Q: The target is the biopolymer transporter TonB from Flavobacterium: MKNFLLLAVLFFSIQLGYGQEKTIHPNQNSLYSSAGIEVKPDFPGGIKEFHKYIAKNYITPREAKEIKGKIYVTFIVEIDGSLTDIKVLRDLGFGTSEEAIRVLKLSPKWIPGQQKGMQVRSLFTLPISINGF

The starting nanobody is: QVQLQESGGGLVQPGGSLRLSCAASGGTFPTLDSSWVRQAPGEGREWVSSILEMMGRTFYADSVKGRFTIARDNVKNTLYLLMDSLKSDDTAVYYCAKEVYRWESGYHEHWGQGTQVTVSS

Structure prediction before any mutation:
């Protein structure tokens, strides 16, 4: 067990060094649109797994049980796969957006986008269906 | 179906300016992002600029910030890229792209055929 931990730490350090080399770009806060980059950010396992994650974790607010439609959210997928700057672009009201933000904050790490072989921060925009719409 | 057509490319000297246009035809569709992407000979595609259609927020690659401006005319259904202070490194084919997200199938991209920009003395 100790030897596996040592190898994991060494491997992790190599990956961090590679990522750190890429982060020496002059503008570390550069943000790409997910549109047009070579490799788009994605939920682990793709769109169907994202739908399953939403279905499992989204708790429809009591006031929204009769609301059907899509809310549109945007967020930054960071190089480490975390989601930041989560905003609702189109709200249906009745607590639906607040719940979407909560669920996105609990998301597993996303796979970051890539441009020219480097992981980049990218803005991702998507709908979340409310009550099966 | 929706078609995208770029125009406005050409040959220009360093320090010059061009305005690219991307006209959409064949109807309208809900678009989340509109972008300019360029490709120099022998290289991969490089994202240049985007506009988030629903709120008008603009984004630029570091290599073009301060020199390029993305804009949209919703009446004409036309996307623009205003390019100032052009450099030889800006030589590429410039494509416009429009993306929608469909719940059951994910991202769908529509691309133009491209317009050549050449910056040469």
């Amino acid at each position: 067990m100790k030897n596996f931990l040592l190898l994991a730490v060494l491997f992790f350090s190599i990956q961090l060094g590679y990522g750190q080399e890429k982060t020496i770009h002059p503008n570390q806060n550069s943000l790409y649109s997910s549109a047009g980059i070579e490799v788009k950010p994605d939920f682990p396992g793709g769109i169907k797994e994202f739908h399953k994650y939403i279905a499992k974790n989204y708790i429809t607010p009591r006031e929204a049980k009769e609301i059907k439609g899509k809310i549109y959210v945007t967020f930054i997928v960071e190089i480490d796969g975390s989601l930041t700057d989560i905003k609702v672009l189109r709200d249906l009201g009745f607590g639906t957006s607040e719940e979407a933000i909560r669920v996105l904050k609990l998301s597993p790490k996303w796979i970051p986008g890539q441009q020219k072989g480097m992981q980049v921060r990218s803005l991702f925009t998507l709908p979340i269906s409310i009550n099966g719409f | 179906q929706v078609q995208l057509q770029e125009s406005g490319g050409g040959l220009v000297q360093p320090g010059g300016s061009l305005r690219l246009s991307c006209a959409a035809s064949g109807g309208t569709f809900p678009t989340l992002d509109s972008s300019w992407v360029r490709q120099a000979p022998g290289e991969g595609r490089e994202w240049v600029s985007s506009i988030l259609e629903m709120m008008g927020r603009t984004f630029y690659a570091d290599s073009v910030k301060g020199r390029f401006t993305i804009a949209r005319d919703n009446v004409k259904n036309t996307l623009y890229l205003l390019m100032d202070s052009l450099k030889s490194d800006d030589t590429a084919v410039y494509y416009c792209a429009k993306e929608v997200y469909r719940w059951e199938s994910g991202y769908h991209e529509h691309w133009g055929q491209g317009t050549q920009v050449t910056v040469s003395s």

A: All structures and binding effects here are computed predictions, not measurements.

Q: What happens with S50V and E109Q in the binder?

A: Computed binding stays about level. In CDR2, V50 rests against target S33, which the serine only grazed. In CDR3, Q109 gives up a salt bridge to target K40 and touches target A35 instead. The edits might offset each other, but this mutant cannot separate them. The starting design remains the parent.

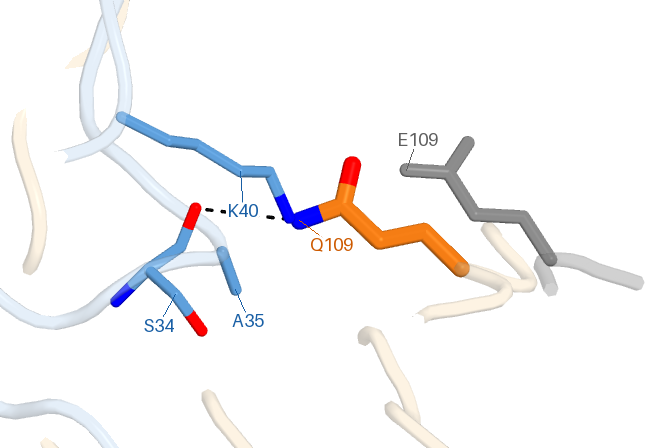
E109Q near target S34, A35 and K40, with the old side chain gray, the new one orange and target residues blue. Only one of the repeated predictions is pictured each time, with dashes for its possible hydrogen bonds; some don't hold up in repeat predictions, and the text doesn't count them.

Q: What about Y107T in CDR3?

A: It roughly ties with the parent by the score. The tyrosine lay against target K40 and F124, while threonine hardly reaches F124. The pose shifts and hydrogen bonds form elsewhere, to target S33, S34 and G36, perhaps compensating. The edit is not kept.

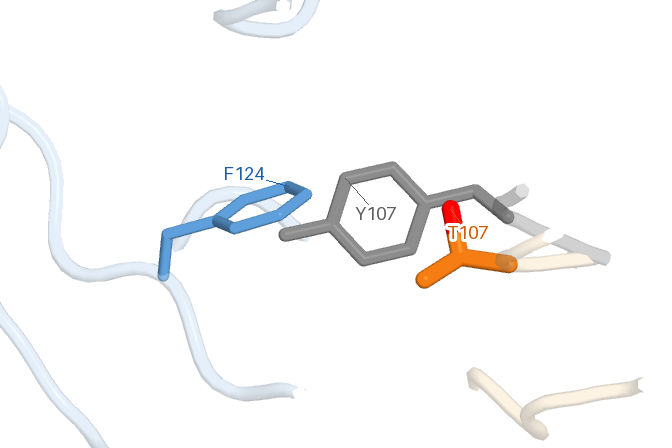
Y107T near target F124, with the old binder laid onto the new pose.

Q: And W103E together with Y107T?

A: Again, computed binding hardly moves. In CDR3, W103 contacted target H51, P127, I128 and S129; glutamate exchanges that broad surface for a salt bridge to target K70 and a hydrogen bond to S129. Binder T107 only brushes target T125. The parent stays.

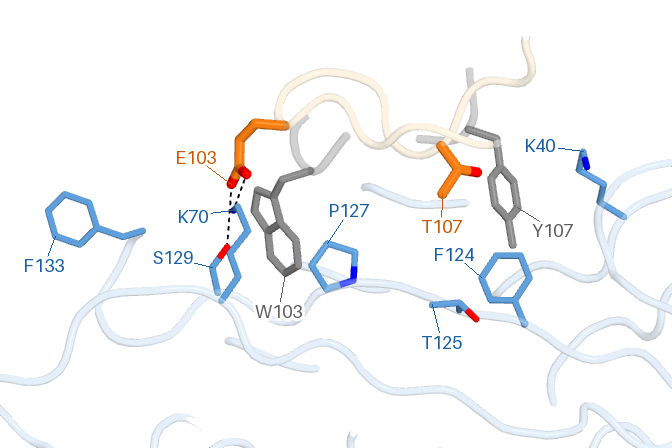
W103E and Y107T among target residues including K70, F124, T125 and S129.

Q: How do D33Q and M55D fare?

A: This mutant is superior by the score and becomes the parent. In CDR1, D33 simply touched target A35, whereas the longer, neutral glutamine hydrogen-bonds to target S33 and S34. Binder E99 also gains hydrogen bonds to that loop. In CDR2, D55 loses most of methionine's contact with target L89. The new polar network is a plausible cause, though neither edit is isolated.

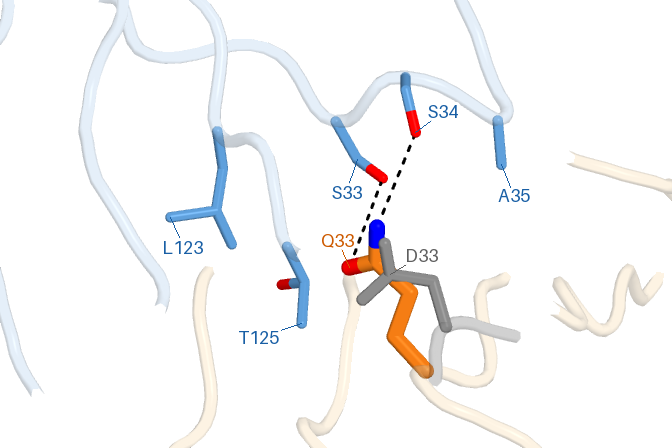
D33Q beside target S33, S34, A35, L123 and T125.

Q: What does E109D do?

A: Computed binding goes up, and the edit is carried forward. Aspartate keeps the salt bridge to target K40 and adds a hydrogen bond to the backbone of target G36. Binder Q33 and S35 gain bonds to the target backbone at L123 and A35, respectively, although binder E99 loses its own to A35. The shorter acid may let the loop sit more snugly.

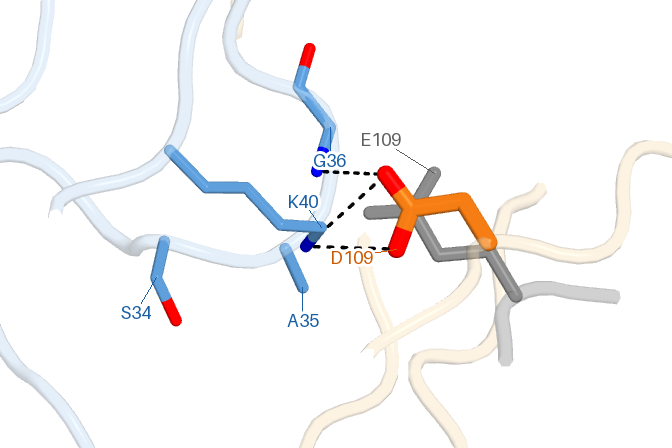
E109D with target S34, A35, G36 and K40.

Q: What about E99W in CDR3?

A: It is computed to be strongly unfavorable. Glutamate made a hydrogen bond to target S34 and a salt bridge to target K40. Tryptophan still touches both and reaches target F124, but makes neither polar interaction, and binder Q33 and D109 lose hydrogen bonds to the same loop. Bulk seems a poor substitute for matched charge here.

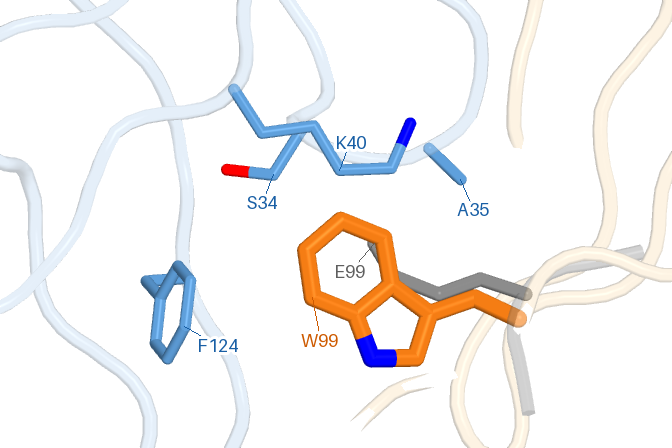
E99W with target S34, A35, K40 and F124.

Q: How does D109K compare with the parent?

A: Computed binding goes down sharply. The salt bridge to target K40 and the hydrogen bond to target G36 vanish, leaving lysine just skimming target A35 in a shifted pose. A positive charge is probably unwelcome so close to K40.

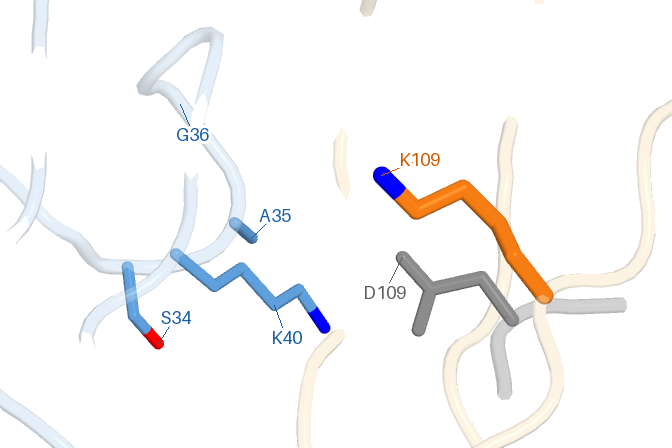
D109K beside target S34, A35, G36 and K40.

Q: And D109W?

A: This mutant is far inferior by the score. Tryptophan lies on target S34 and A35, but the links to G36 and K40 are gone, and binder Q33 and S35 lose hydrogen bonds too. Since the earlier mutant containing E109Q lost the salt bridge without a net cost, disruption of the wider network probably matters here. D109 stays.

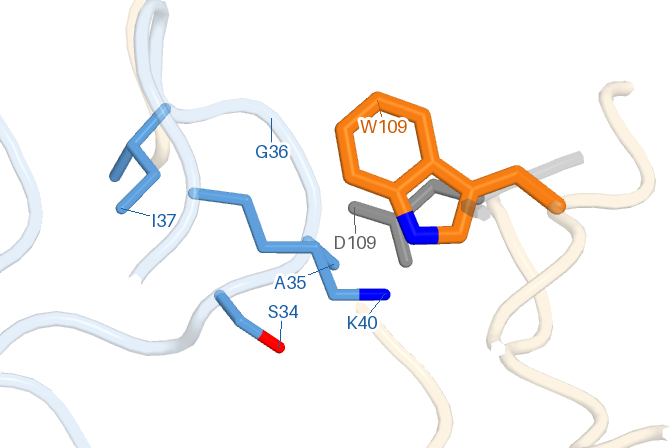
D109W with target S34, A35, G36, I37 and K40.

Q: What is the effect of S50N?

A: It is computed to be unfavorable. In this parent, serine hydrogen-bonds to target S33; asparagine keeps that bond and adds some contact. Elsewhere, the binder framework loses V37's contact with target G36 and D62's hydrogen bond to target S30. The local contacts do not explain the drop, though those more distant losses might.

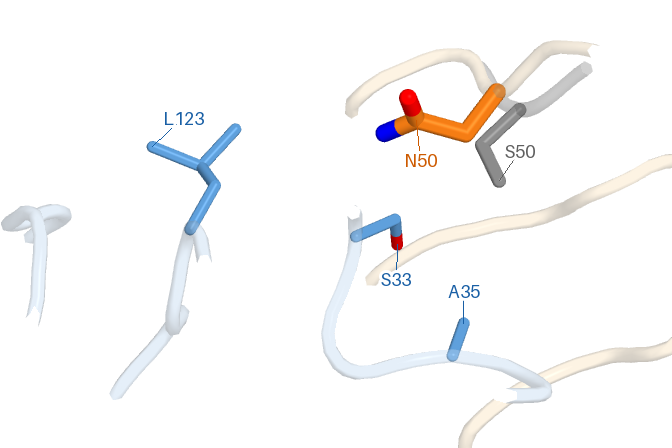
S50N near target S33, A35 and L123.

Q: What about G106R in CDR3?

A: Computed binding goes down a long way. Glycine lightly touched target I47, and arginine finds no lasting partner. Meanwhile binder Y101 loses target I47, and binder S35 loses target A35. A large side chain may disturb how CDR3 sits.

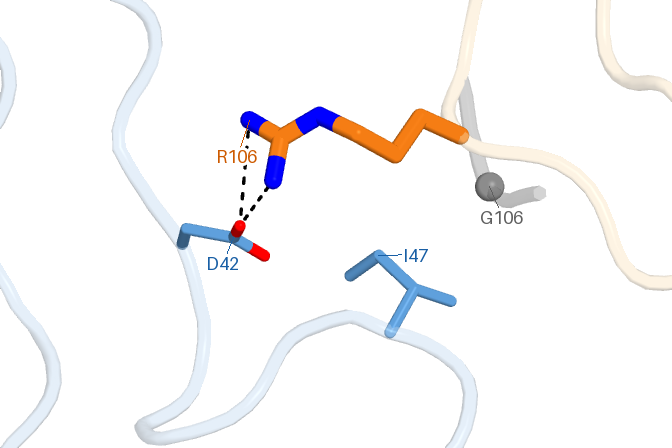
G106R near target D42 and I47.

Q: How does R57E in CDR2 turn out?

A: It is inferior by the score. Arginine hydrogen-bonded to target T74 while sitting near the like charge of target K87. Glutamate forms a salt bridge with K87 but loses the T74 bond. Arginine's reach and hydrogen bonding may be worth more than the apparently better charge pairing.

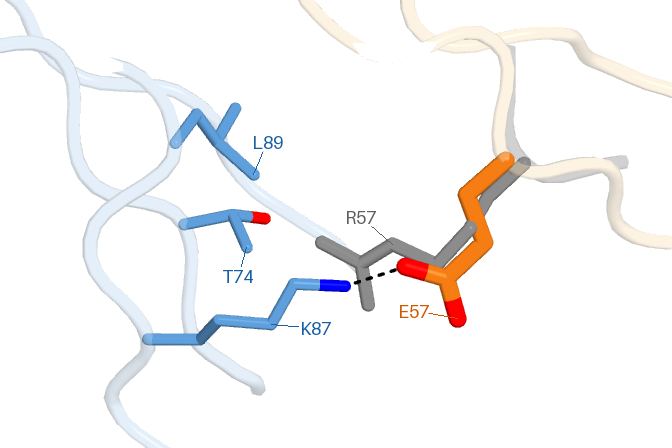
R57E with target T74, K87 and L89.

Q: What does Y107T do on the present parent?

A: Computed binding goes up greatly, making this the new parent. Tyrosine contacted target K40 and F124 and hydrogen-bonded to the backbone of target T125. Threonine retains only F124, while binder L52 gains contact with target T74. Those contacts hardly account for so large a gain. The same edit was neutral on the starting design, so its benefit appears to depend on some part of the D33Q, M55D and E109D background.

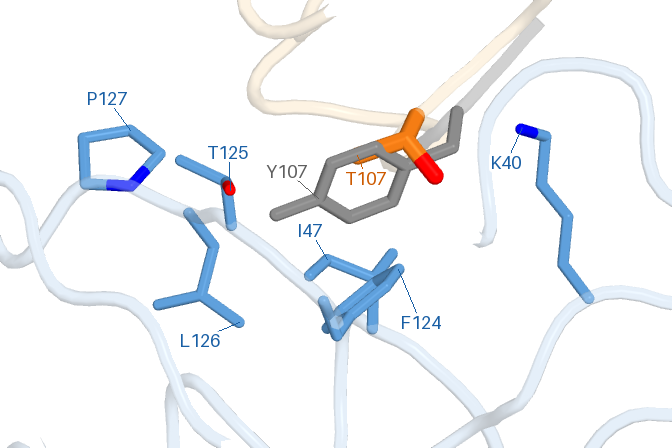
Y107T among target residues including K40, F124 and T125.

Q: What about W103E with S105T, both in CDR3?

A: The pair is about neutral by the score and is not kept. E103 maintains tryptophan's contact with target H51 and adds a salt bridge to target K70. T105, like the serine, scarcely meets target I47. Once more, an added salt bridge comes with no clear predicted benefit.

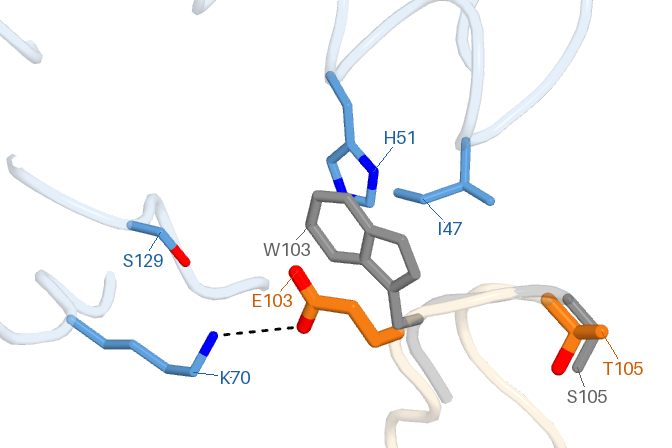
W103E and S105T near target I47, H51, K70 and S129, with the old binder laid onto the new pose.

Q: And G106L?

A: The edit is computed to be unfavorable. Where glycine only grazed target I47, leucine nestles against target D42, I47, F50, W110 and F124, so the contacts alone would suggest a gain. With arginine also inferior here, glycine's small size or backbone freedom may be what this loop needs.

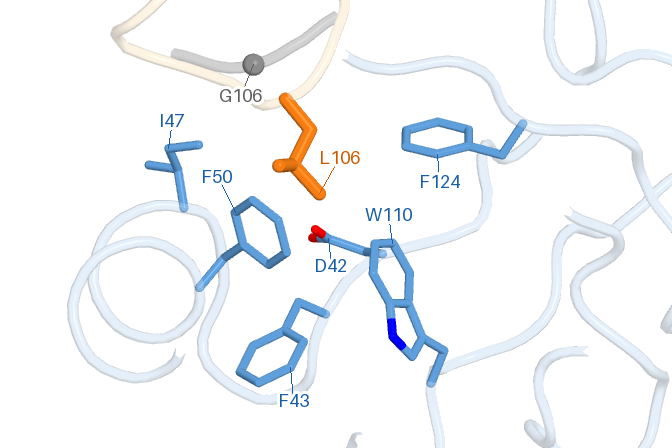
G106L with target D42, F43, I47, F50, W110 and F124.

Q: What comes of Q33I?

A: Computed binding goes down steeply. Glutamine hydrogen-bonded to target S33, S34 and the backbone of L123. Isoleucine touches target A35 and T125, but its side chain cannot make such bonds, and binder R57 also loses its bond to target T74. This supports a polar role for position 33.

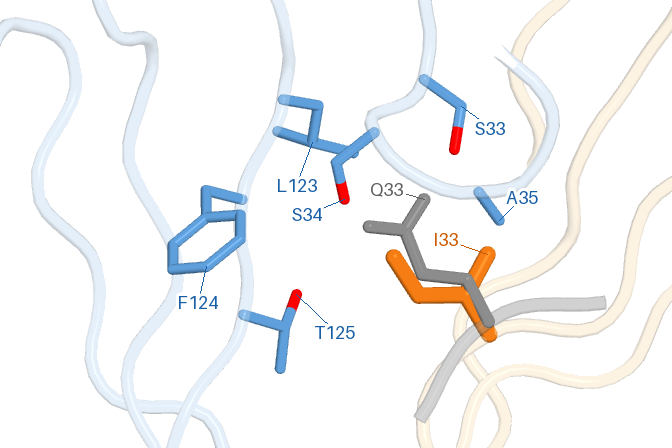
Q33I beside target S33, S34, A35, L123, F124 and T125.

Q: How do L52F and R57G in CDR2 fare together?

A: By the score, they are far inferior to the parent. F52 keeps leucine's contacts with target T74 and L123 and adds L89, but G57 loses the T74 hydrogen bond and has no stable partner. Binder Q33 also loses its bond to target L123. Removing arginine may contribute, as R57E suggests, but crowding by phenylalanine cannot be excluded.

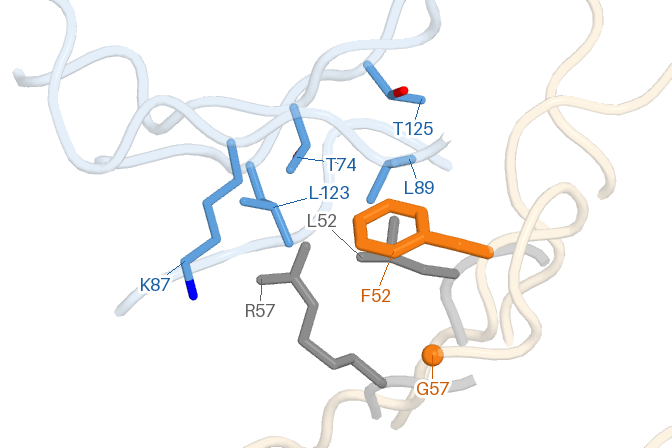
L52F and R57G with target T74, K87, L89, L123 and T125.

Q: Which design ranks highest overall?

A: The one carrying D33Q, M55D, Y107T and E109D, which is far superior to the start by the score and has a confidently predicted interface: QVQLQESGGGLVQPGGSLRLSCAASGGTFPTLQSSWVRQAPGEGREWVSSILEMDGRTFYADSVKGRFTIARDNVKNTLYLLMDSLKSDDTAVYYCAKEVYRWESGTHDHWGQGTQVTVSS

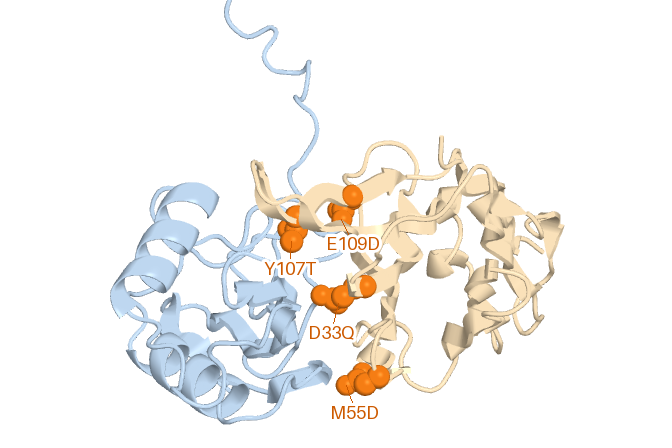
The final complex, with the target pale blue, the binder pale orange and side chains that differ from the start as orange spheres.

Q: What does this target want from a binder?

A: The predictions favor a polar network around the target loop from S33 to K40: glutamine at binder position 33, serine at 50, and acids at 99 and 109 to pair with target K40, preferably aspartate at 109. Nonpolar contacts surround it, with binder L32 and M54 on target Y72, binder W47 on target Y32, binder L52 and F59 on target L123, and binder Y101 on target I47 and P127, though none of these is varied alone.

With that network in place, the predictions favor threonine at binder 107, glycine at 106 and arginine at 57, while 103 tolerates tryptophan or glutamate. They disfavor hydrophobic replacements at 33, 99 or 109, a positive charge at 109 and bulk at 106. Extra packing or a new salt bridge is no assurance of better computed binding, especially when existing hydrogen bonds are lost.